Interviewer: The target is a nuclear transport factor 2 family protein from the Terrabacteria group: MSLLADHVRRFNEGVRTGDFSTMAAAFTEDAEMHFEGVPAGPFLGRDAIEAAYREQPPDDEVEIIGSEERDGVVIARYAWRRDNGRKAGEMRLYPRNRHIRKLVVTFE

The starting antibody Fv, with heavy (HC) and light (LC) chains each numbered sequentially, is: VH: EVQLVESGGGLVQPGGSLRLSCAASGFTFSRYNMHWVRQAPGKGLEWVAYINPRSGSTSYADSVKGRFTISADTSKNTAYLQMNSLRAEDTAVYYCARSDSGLPFGSWLAYWGQGTLVTVSS VL: DIQMTQSPSSLSASVGDRVTITCRASQSVVIFVAWYQQKPGKAPKLLIYSSNRLQSGVPSRFSGSRSGTDFTLTISSLQPEDFATYYCQQDLYPPYTFGQGTKVEIK

Folding the sequences together gives this model.
Amino acid sequence: MSLLADHVRRFNEGVRTGDFSTMAAAFTEDAEMHFEGVPAGPFLGRDAIEAAYREQPPDDEVEIIGSEERDGVVIARYAWRRDNGRKAGEMRLYPRNRHIRKLVVTFE
Amino acid sequence: EVQLVESGGGLVQPGGSLRLSCAASGFTFSRYNMHWVRQAPGKGLEWVAYINPRSGSTSYADSVKGRFTISADTSKNTAYLQMNSLRAEDTAVYYCARSDSGLPFGSWLAYWGQGTLVTVSS
Amino acid sequence: DIQMTQSPSSLSASVGDRVTITCRASQSVVIFVAWYQQKPGKAPKLLIYSSNRLQSGVPSRFSGSRSGTDFTLTISSLQPEDFATYYCQQDLYPPYTFGQGTKVEIK
């Protein structure tokens, strides 16, 4: 029932269906999504986040292999499901109310 | 089964035009970006262009900007490459390909057609 | 544009050999490098994507790795069907440039 678990479930539903609108609706209208190391700017706003996933829909699901909360920020390690639990990176989830205000994704 | 079938290649004189088609089947066409990649005889691979069929978003290699136009018709599950002002260096096998993605960027070419030959010669 | 510098341009090897091909990106592409195999007269075939993820149906003797901007394709035990030309490609943002290719030949 955590905001993190709901995000992962909605992301994985989007992978299965090709429709990420439910995932995007869990972000605040002014939310930010950052991918560390990418030279392009972050995706700013719920509509931009959904548009990014519509432009290039992911084709693999993720699972959480560990998480902690620090000062209201959820820090999670994730793996691609096809990779048998090998760490793919981290997510840092900044909630606001019951929505996601900011998500930072890393990859290794 | 994902299938991509190119057509429309042939012999054309310099300065001429040619339109290539890539008929797609076995997947929801609008969910994926479509690409053209070419290979000159005896040479390596060169990425040419992509299109997102849902949004119409496109990008081109500098070597073809202003001369080539990629387009898509989602009702026909077909991508096109309009090639104008053709030059001898455009002689190549042209492949269409479908990209997959793991994040909202990243664009690896998971499925390829068998290619169609374009020869630009006097 | 991001340039992908692939080495060697060719190599000779025997069945059973361990083969390593490298590709260097001119700037960071994070993990976004794919590897393709191409046999004469055939379309390229995806082997590895996102530096180290194996495409479905590709034998486990193929693997990929990354160190900074240096990317490596490894074939742990070369088989007769692996004699081909191999290409790396950065796929972070367009133009999605390829390396020059590495031809793997029978010794």

Designer: All structures and outcomes here are model predictions, untested by experiment.

Interviewer: The first candidate is LC Tyr49Phe, at a framework position that grazes target Arg82. Should it keep, gain or lose binding?

Designer: It is likely to gain a great deal, and becomes the best design so far. Phe49 has no steady target contact, but HC Arg31 gains a hydrogen bond to the target's Pro58 backbone, and HC Phe105 meets target Ala40. Any benefit from dropping the hydroxyl seems indirect.

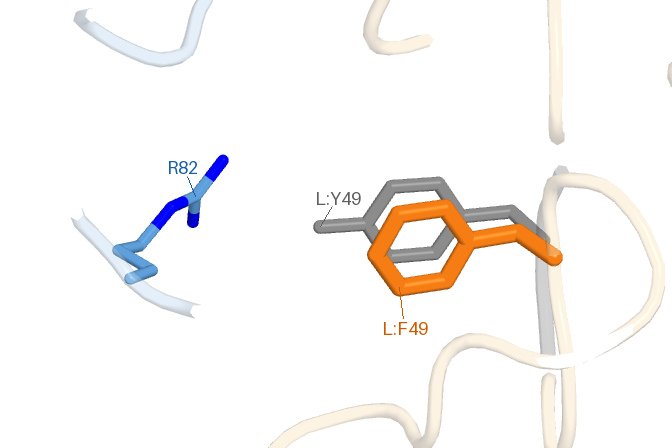
LC Tyr49Phe near target Arg82, with the old side chain gray, the new one orange and target residues blue. In every panel, a dashed line is a polar contact in that particular model; the discussion ignores those that don't recur across predictions.

Interviewer: HC Ser101, in CDR-H3, lies against target Gln56 and hydrogen-bonds to the backbones of Gln56 and Asp59. Does Ser101Ile weaken the hold?

Designer: Yes, the predicted hold is far weaker, and no reliable pose emerges. A branched, greasy side chain probably fits poorly in this polar spot.

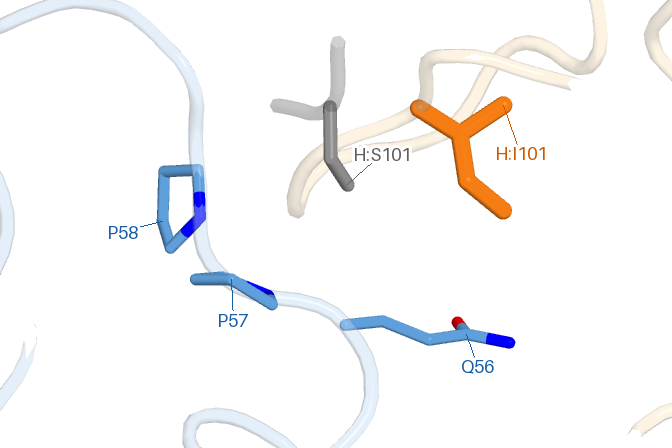
HC Ser101Ile with target Gln56, Pro57 and Pro58.

Interviewer: HC Leu103, in the same loop, nestles among target Phe11, Tyr78, Trp80 and Phe107. Does Leu103Phe make the binder stickier?

Designer: No, much less sticky in the model. The ring moves to target Met33, Phe35, Ala52, Tyr53 and Pro58, while HC Pro104 loses Ala52 and Tyr53. It seems to displace its neighbour.

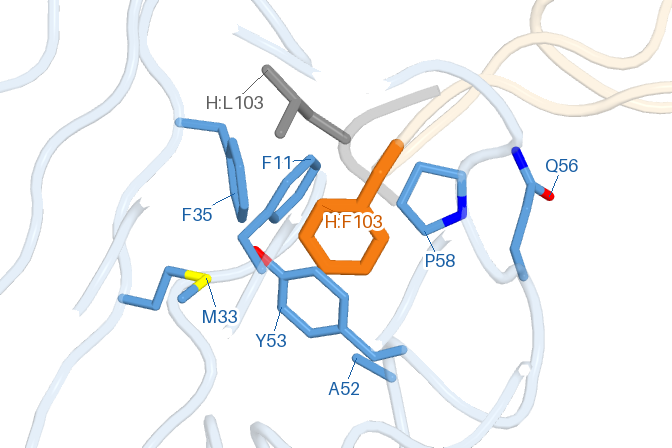
HC Leu103Phe with target Phe11, Met33, Phe35, Ala52, Tyr53 and Pro58.

Interviewer: HC Leu103Phe/Pro104Phe also replaces that proline, which rests on target Phe35, Ala52 and Tyr53. What is the expected effect?

Designer: Sharply diminished binding. Phe103 keeps leucine's partners and adds others, and Phe104 touches target Phe35, Phe43, Ala52 and Gln56. However, HC Phe105 loses target Phe43 and HC Arg31 loses its Pro58 bond. Two new rings may distort the loop.

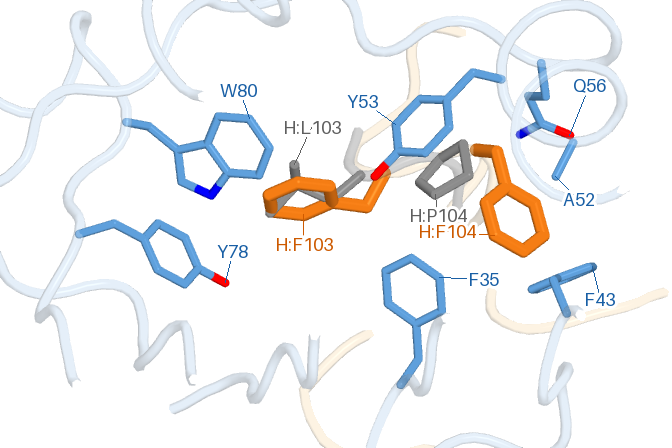
HC Leu103Phe/Pro104Phe with target Phe35, Phe43, Ala52, Tyr53, Gln56, Tyr78 and Trp80.

Interviewer: HC Gly102, in CDR-H3, only brushes target Gln56, Pro58 and Trp80. Assess whether Gly102Ser damages binding.

Designer: It doesn't; predicted binding is stable, and the change is not adopted. Serine leans on Trp80, while HC Arg31 trades backbone partners on the target. There appears to be room for a side chain here.

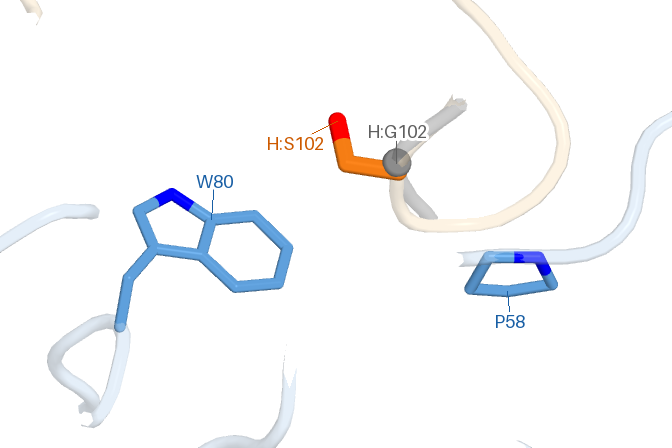
HC Gly102Ser with target Pro58 and Trp80.

Interviewer: HC Asn33, in CDR-H1, hydrogen-bonds to the target's Glu55 backbone, and HC Ser101 holds Gln56 and Asp59. Does Asn33Glu/Ser101Lys keep, gain or lose binding?

Designer: It is likely to lose heavily. Glu33 finds no steady partner, and Lys101 touches Gln56 without serine's hydrogen bonds. Those lost bonds, or repulsion from Glu55, could be responsible; neither change can be singled out.

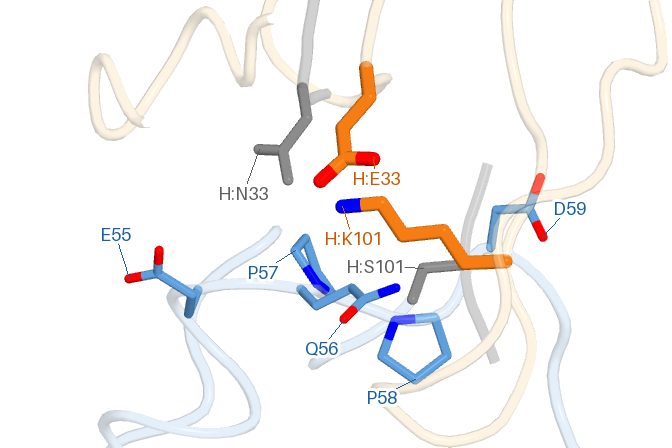
HC Asn33Glu/Ser101Lys with target Glu55, Gln56, Pro57, Pro58 and Asp59.

Interviewer: HC Gly106, in CDR-H3, makes only faint contact with target Gln56. Does Gly106Val reduce the hold?

Designer: Yes, the modelled hold is reduced. Valine's backbone bonds to Gln56, but HC Leu103 loses target Phe11 and Tyr78, and HC Phe105 loses Phe43. The loop may need glycine's flexibility to seat these residues.

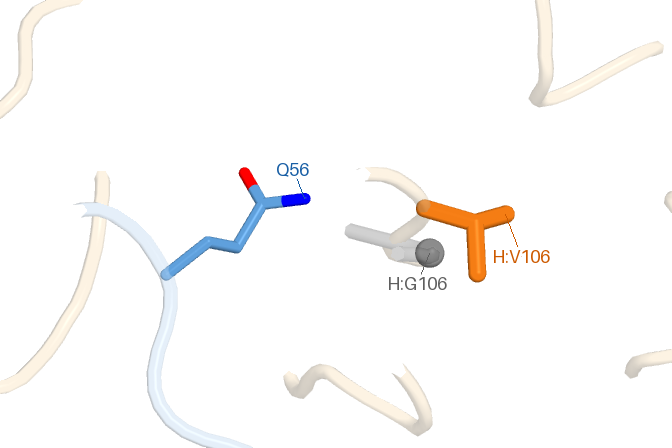
HC Gly106Val with target Gln56.

Interviewer: LC Ile31, in CDR-L1, sits against target Phe107. Is LC Ile31Val stickier?

Designer: No, about equally sticky by prediction, so isoleucine stays. Valine still reaches Phe107, suggesting that the extra carbon matters little.

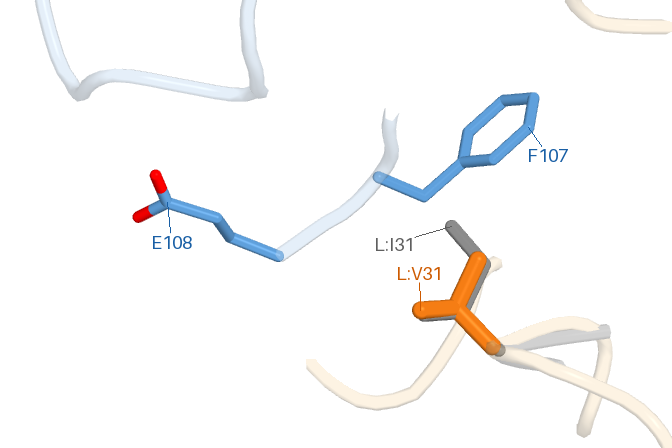
LC Ile31Val with target Phe107 and Glu108.

Interviewer: HC Asn33Tyr/Gly102Arg replaces the asparagine bonded to target Glu55's backbone and the glycine skimming Gln56, Pro58 and Trp80. What effect is expected?

Designer: Enhanced binding, making this the best design so far. Tyr33 hydrogen-bonds to Glu55 and rests on Gln56. Arg102 lies on Trp80 and forms salt bridges with target Asp60 and Asp83, while the backbones of HC Leu103 and Phe105 now bond to Gln56. Arginine plausibly suits an aromatic ring flanked by acids, though the credit belongs to the pair.

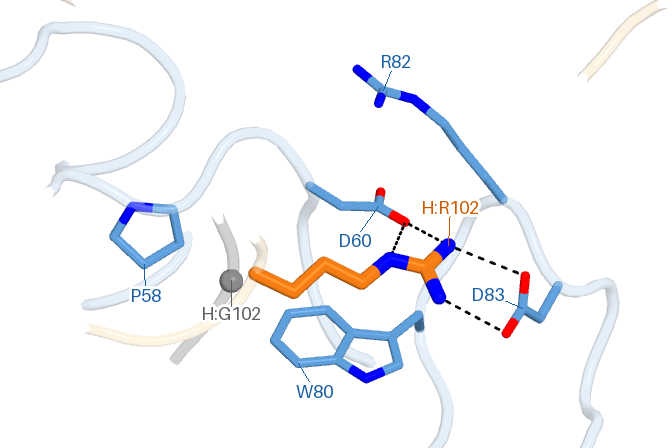
HC Gly102Arg with target Pro58, Asp60, Trp80, Arg82 and Asp83.

Interviewer: HC Arg98, at the base of CDR-H3, grazes target Asp59, and HC Gly106 now bonds to Gln56 through its backbone. Assess whether Arg98Ile/Gly106Phe damages binding.

Designer: It does; predicted binding suffers badly, with no trustworthy pose. Bulk at 106 may again disturb the loop, but removing the arginine could also contribute.

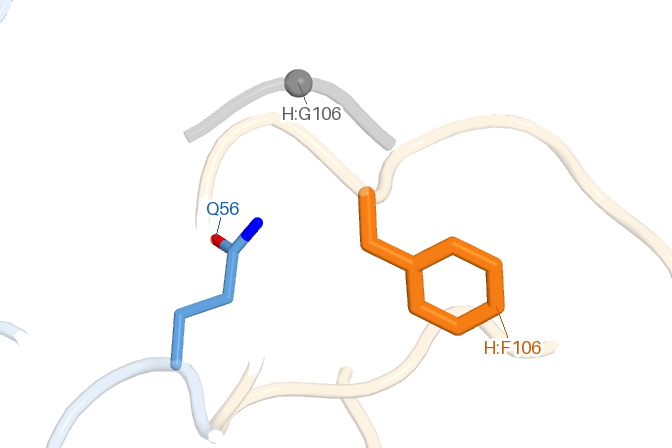
HC Gly106Phe with target Gln56, the variant laid onto the earlier design's pose.

Interviewer: With HC Tyr33 and Arg102 present, HC Leu103 touches target Phe35 and bonds to Gln56 through its backbone. Does Leu103Phe keep, gain or lose binding here?

Designer: It is likely to gain, and becomes the best design so far. The ring keeps both contacts and adds target Trp80 and Phe107, without displacing HC Pro104. The earlier pair of changes apparently repositions the loop so that phenylalanine fills space leucine leaves open. The same change can thus fare differently as its neighbours change.

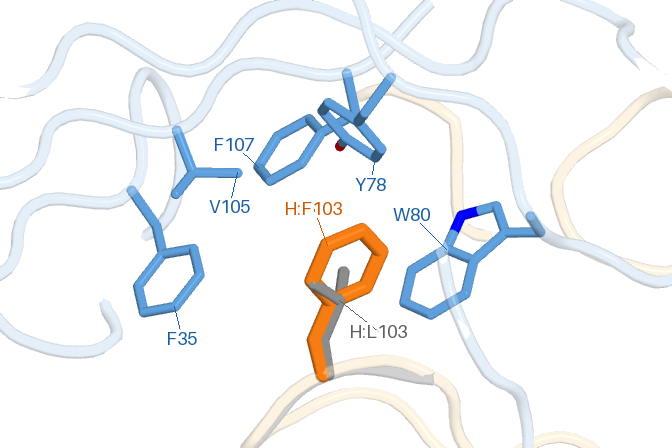
HC Leu103Phe with target Phe35, Tyr78, Trp80, Val105 and Phe107.

Interviewer: HC Ser55, in CDR-H2, hydrogen-bonds to target Glu55. Does Ser55Thr loosen the hold?

Designer: No, the predicted hold is essentially unaffected, and serine stays. Threonine keeps the bond and adds packing against Glu55, perhaps offset by lost hydrogen bonds from HC Arg31 and Phe103.

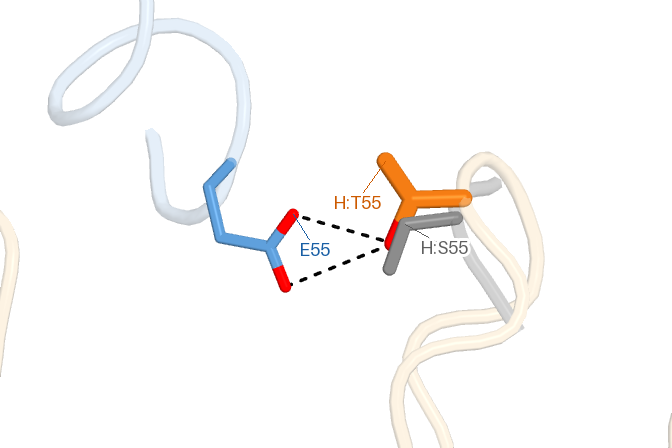
HC Ser55Thr with target Glu55.

Interviewer: HC Arg102 bridges target Asp60 and Asp83 while lying on Trp80. Does Arg102Lys make the binder stickier?

Designer: No, far less sticky in the model. Lysine keeps Trp80 and Asp60 but swaps Asp83 for Asp59 and approaches the target's positive Arg82. HC Tyr32 also loses its bond to Asp59. Charge alone seems insufficient; arginine's broad, flat tip probably spans the two acids better.

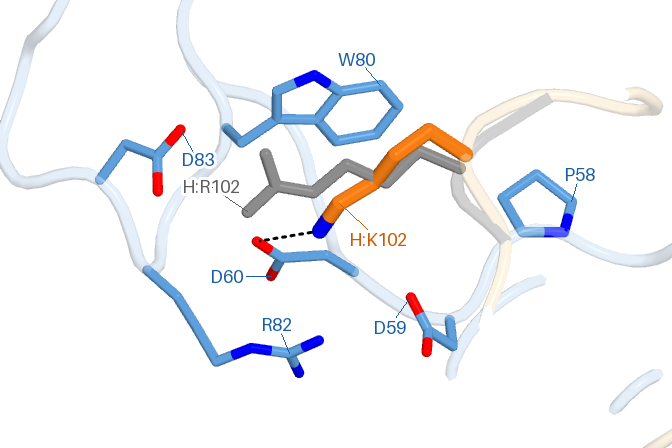
HC Arg102Lys with target Pro58, Asp59, Asp60, Trp80, Arg82 and Asp83.

Interviewer: HC Pro104 now contacts target Phe35, Phe43, Ala52 and Tyr53. What is expected from Pro104Phe alone?

Designer: Greatly diminished binding. Phenylalanine touches the same residues, but HC Phe103 loses its bond to Gln56, and HC Arg31 loses target Pro57 and Pro58. Proline's compact, rigid ring probably sets the loop's shape.

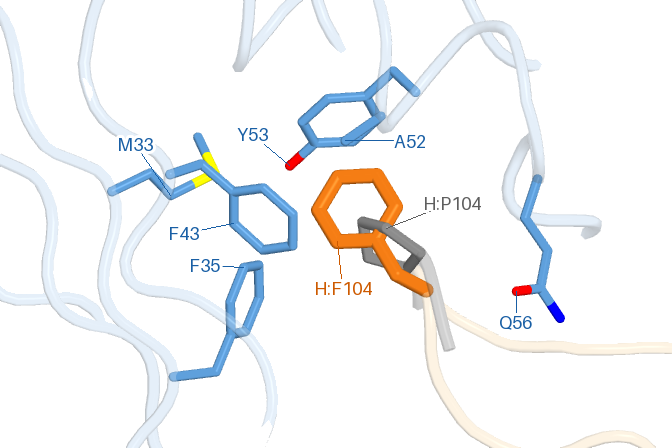
HC Pro104Phe with target Met33, Phe35, Phe43, Ala52, Tyr53 and Gln56.

Interviewer: HC Ser57, in CDR-H2, just reaches target Glu55. Assess whether Ser57Arg damages binding.

Designer: It doesn't; computed binding holds steady, and the change is left out. Arginine forms a salt bridge with Glu55, which may add little because that glutamate already has several partners.

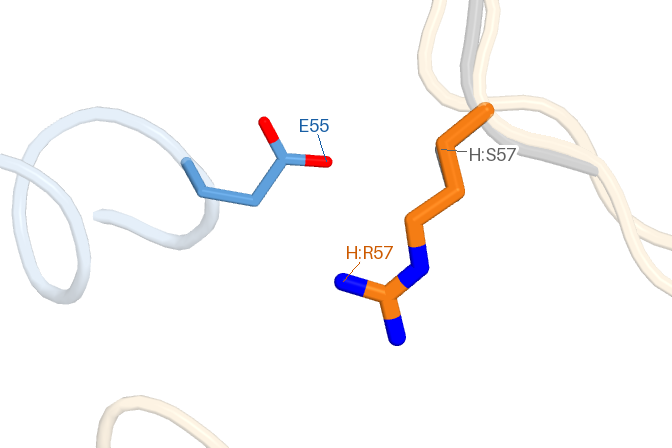
HC Ser57Arg with target Glu55.

Interviewer: HC Phe105, in CDR-H3, covers target Phe35, Val38, Ala40 and Phe107, and its backbone bonds to Gln56. Does Phe105Ile keep, gain or lose binding?

Designer: It is likely to lose a great deal. Isoleucine touches only target Val38 and Pro39, and the Gln56 bond disappears. It seems too short to span the patch between the target's two phenylalanines.

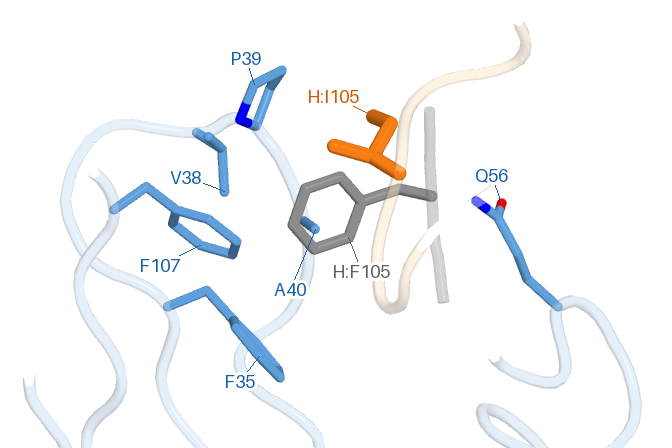
HC Phe105Ile with target Phe35, Val38, Pro39, Ala40, Gln56 and Phe107.

Interviewer: Which design is best overall?

Designer: The one carrying LC Tyr49Phe and HC Asn33Tyr/Gly102Arg/Leu103Phe, predicted to bind far better than the start, with a confidently modelled interface: VH: EVQLVESGGGLVQPGGSLRLSCAASGFTFSRYYMHWVRQAPGKGLEWVAYINPRSGSTSYADSVKGRFTISADTSKNTAYLQMNSLRAEDTAVYYCARSDSRFPFGSWLAYWGQGTLVTVSS VL: DIQMTQSPSSLSASVGDRVTITCRASQSVVIFVAWYQQKPGKAPKLLIFSSNRLQSGVPSRFSGSRSGTDFTLTISSLQPEDFATYYCQQDLYPPYTFGQGTKVEIK

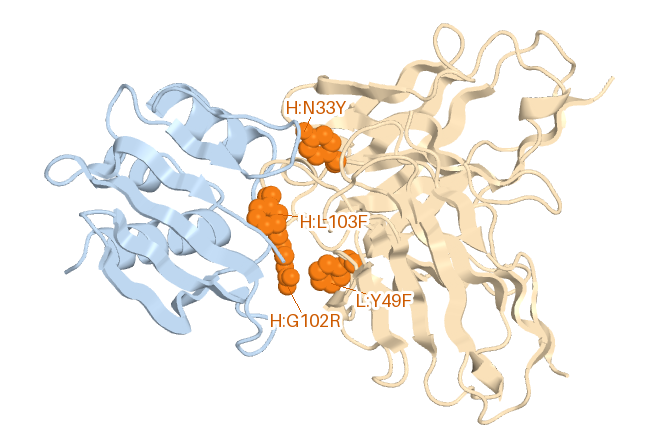
The final complex, target pale blue and binder pale orange, with side chains that differ from the start as orange spheres.

Interviewer: What does this target want from a binder?

Designer: The predictions favor a precisely shaped CDR-H3 against the hydrophobic surface around target Phe35, Trp80 and Phe107. That means proline at HC 104, phenylalanine at 105 and, once HC Tyr33 and Arg102 are present, phenylalanine at 103. Arginine at HC 102 pairs with target Asp60 and Asp83, while small HC Ser101 and Gly106 allow hydrogen bonding around Gln56 and Asp59.

At the edges, they favor hydrogen-bond donors such as HC Tyr33 and Ser55 facing target Glu55, hydrophobic CDR-L1 residues over target Phe107, and phenylalanine at LC 49. LC 31, HC 55 and HC 57 tolerate the substitutions tried. They disfavor bulk at HC 101, 104 or 106, lysine at 102 and isoleucine at 105, and they give little reward for new contacts that come at the cost of the loop's fit.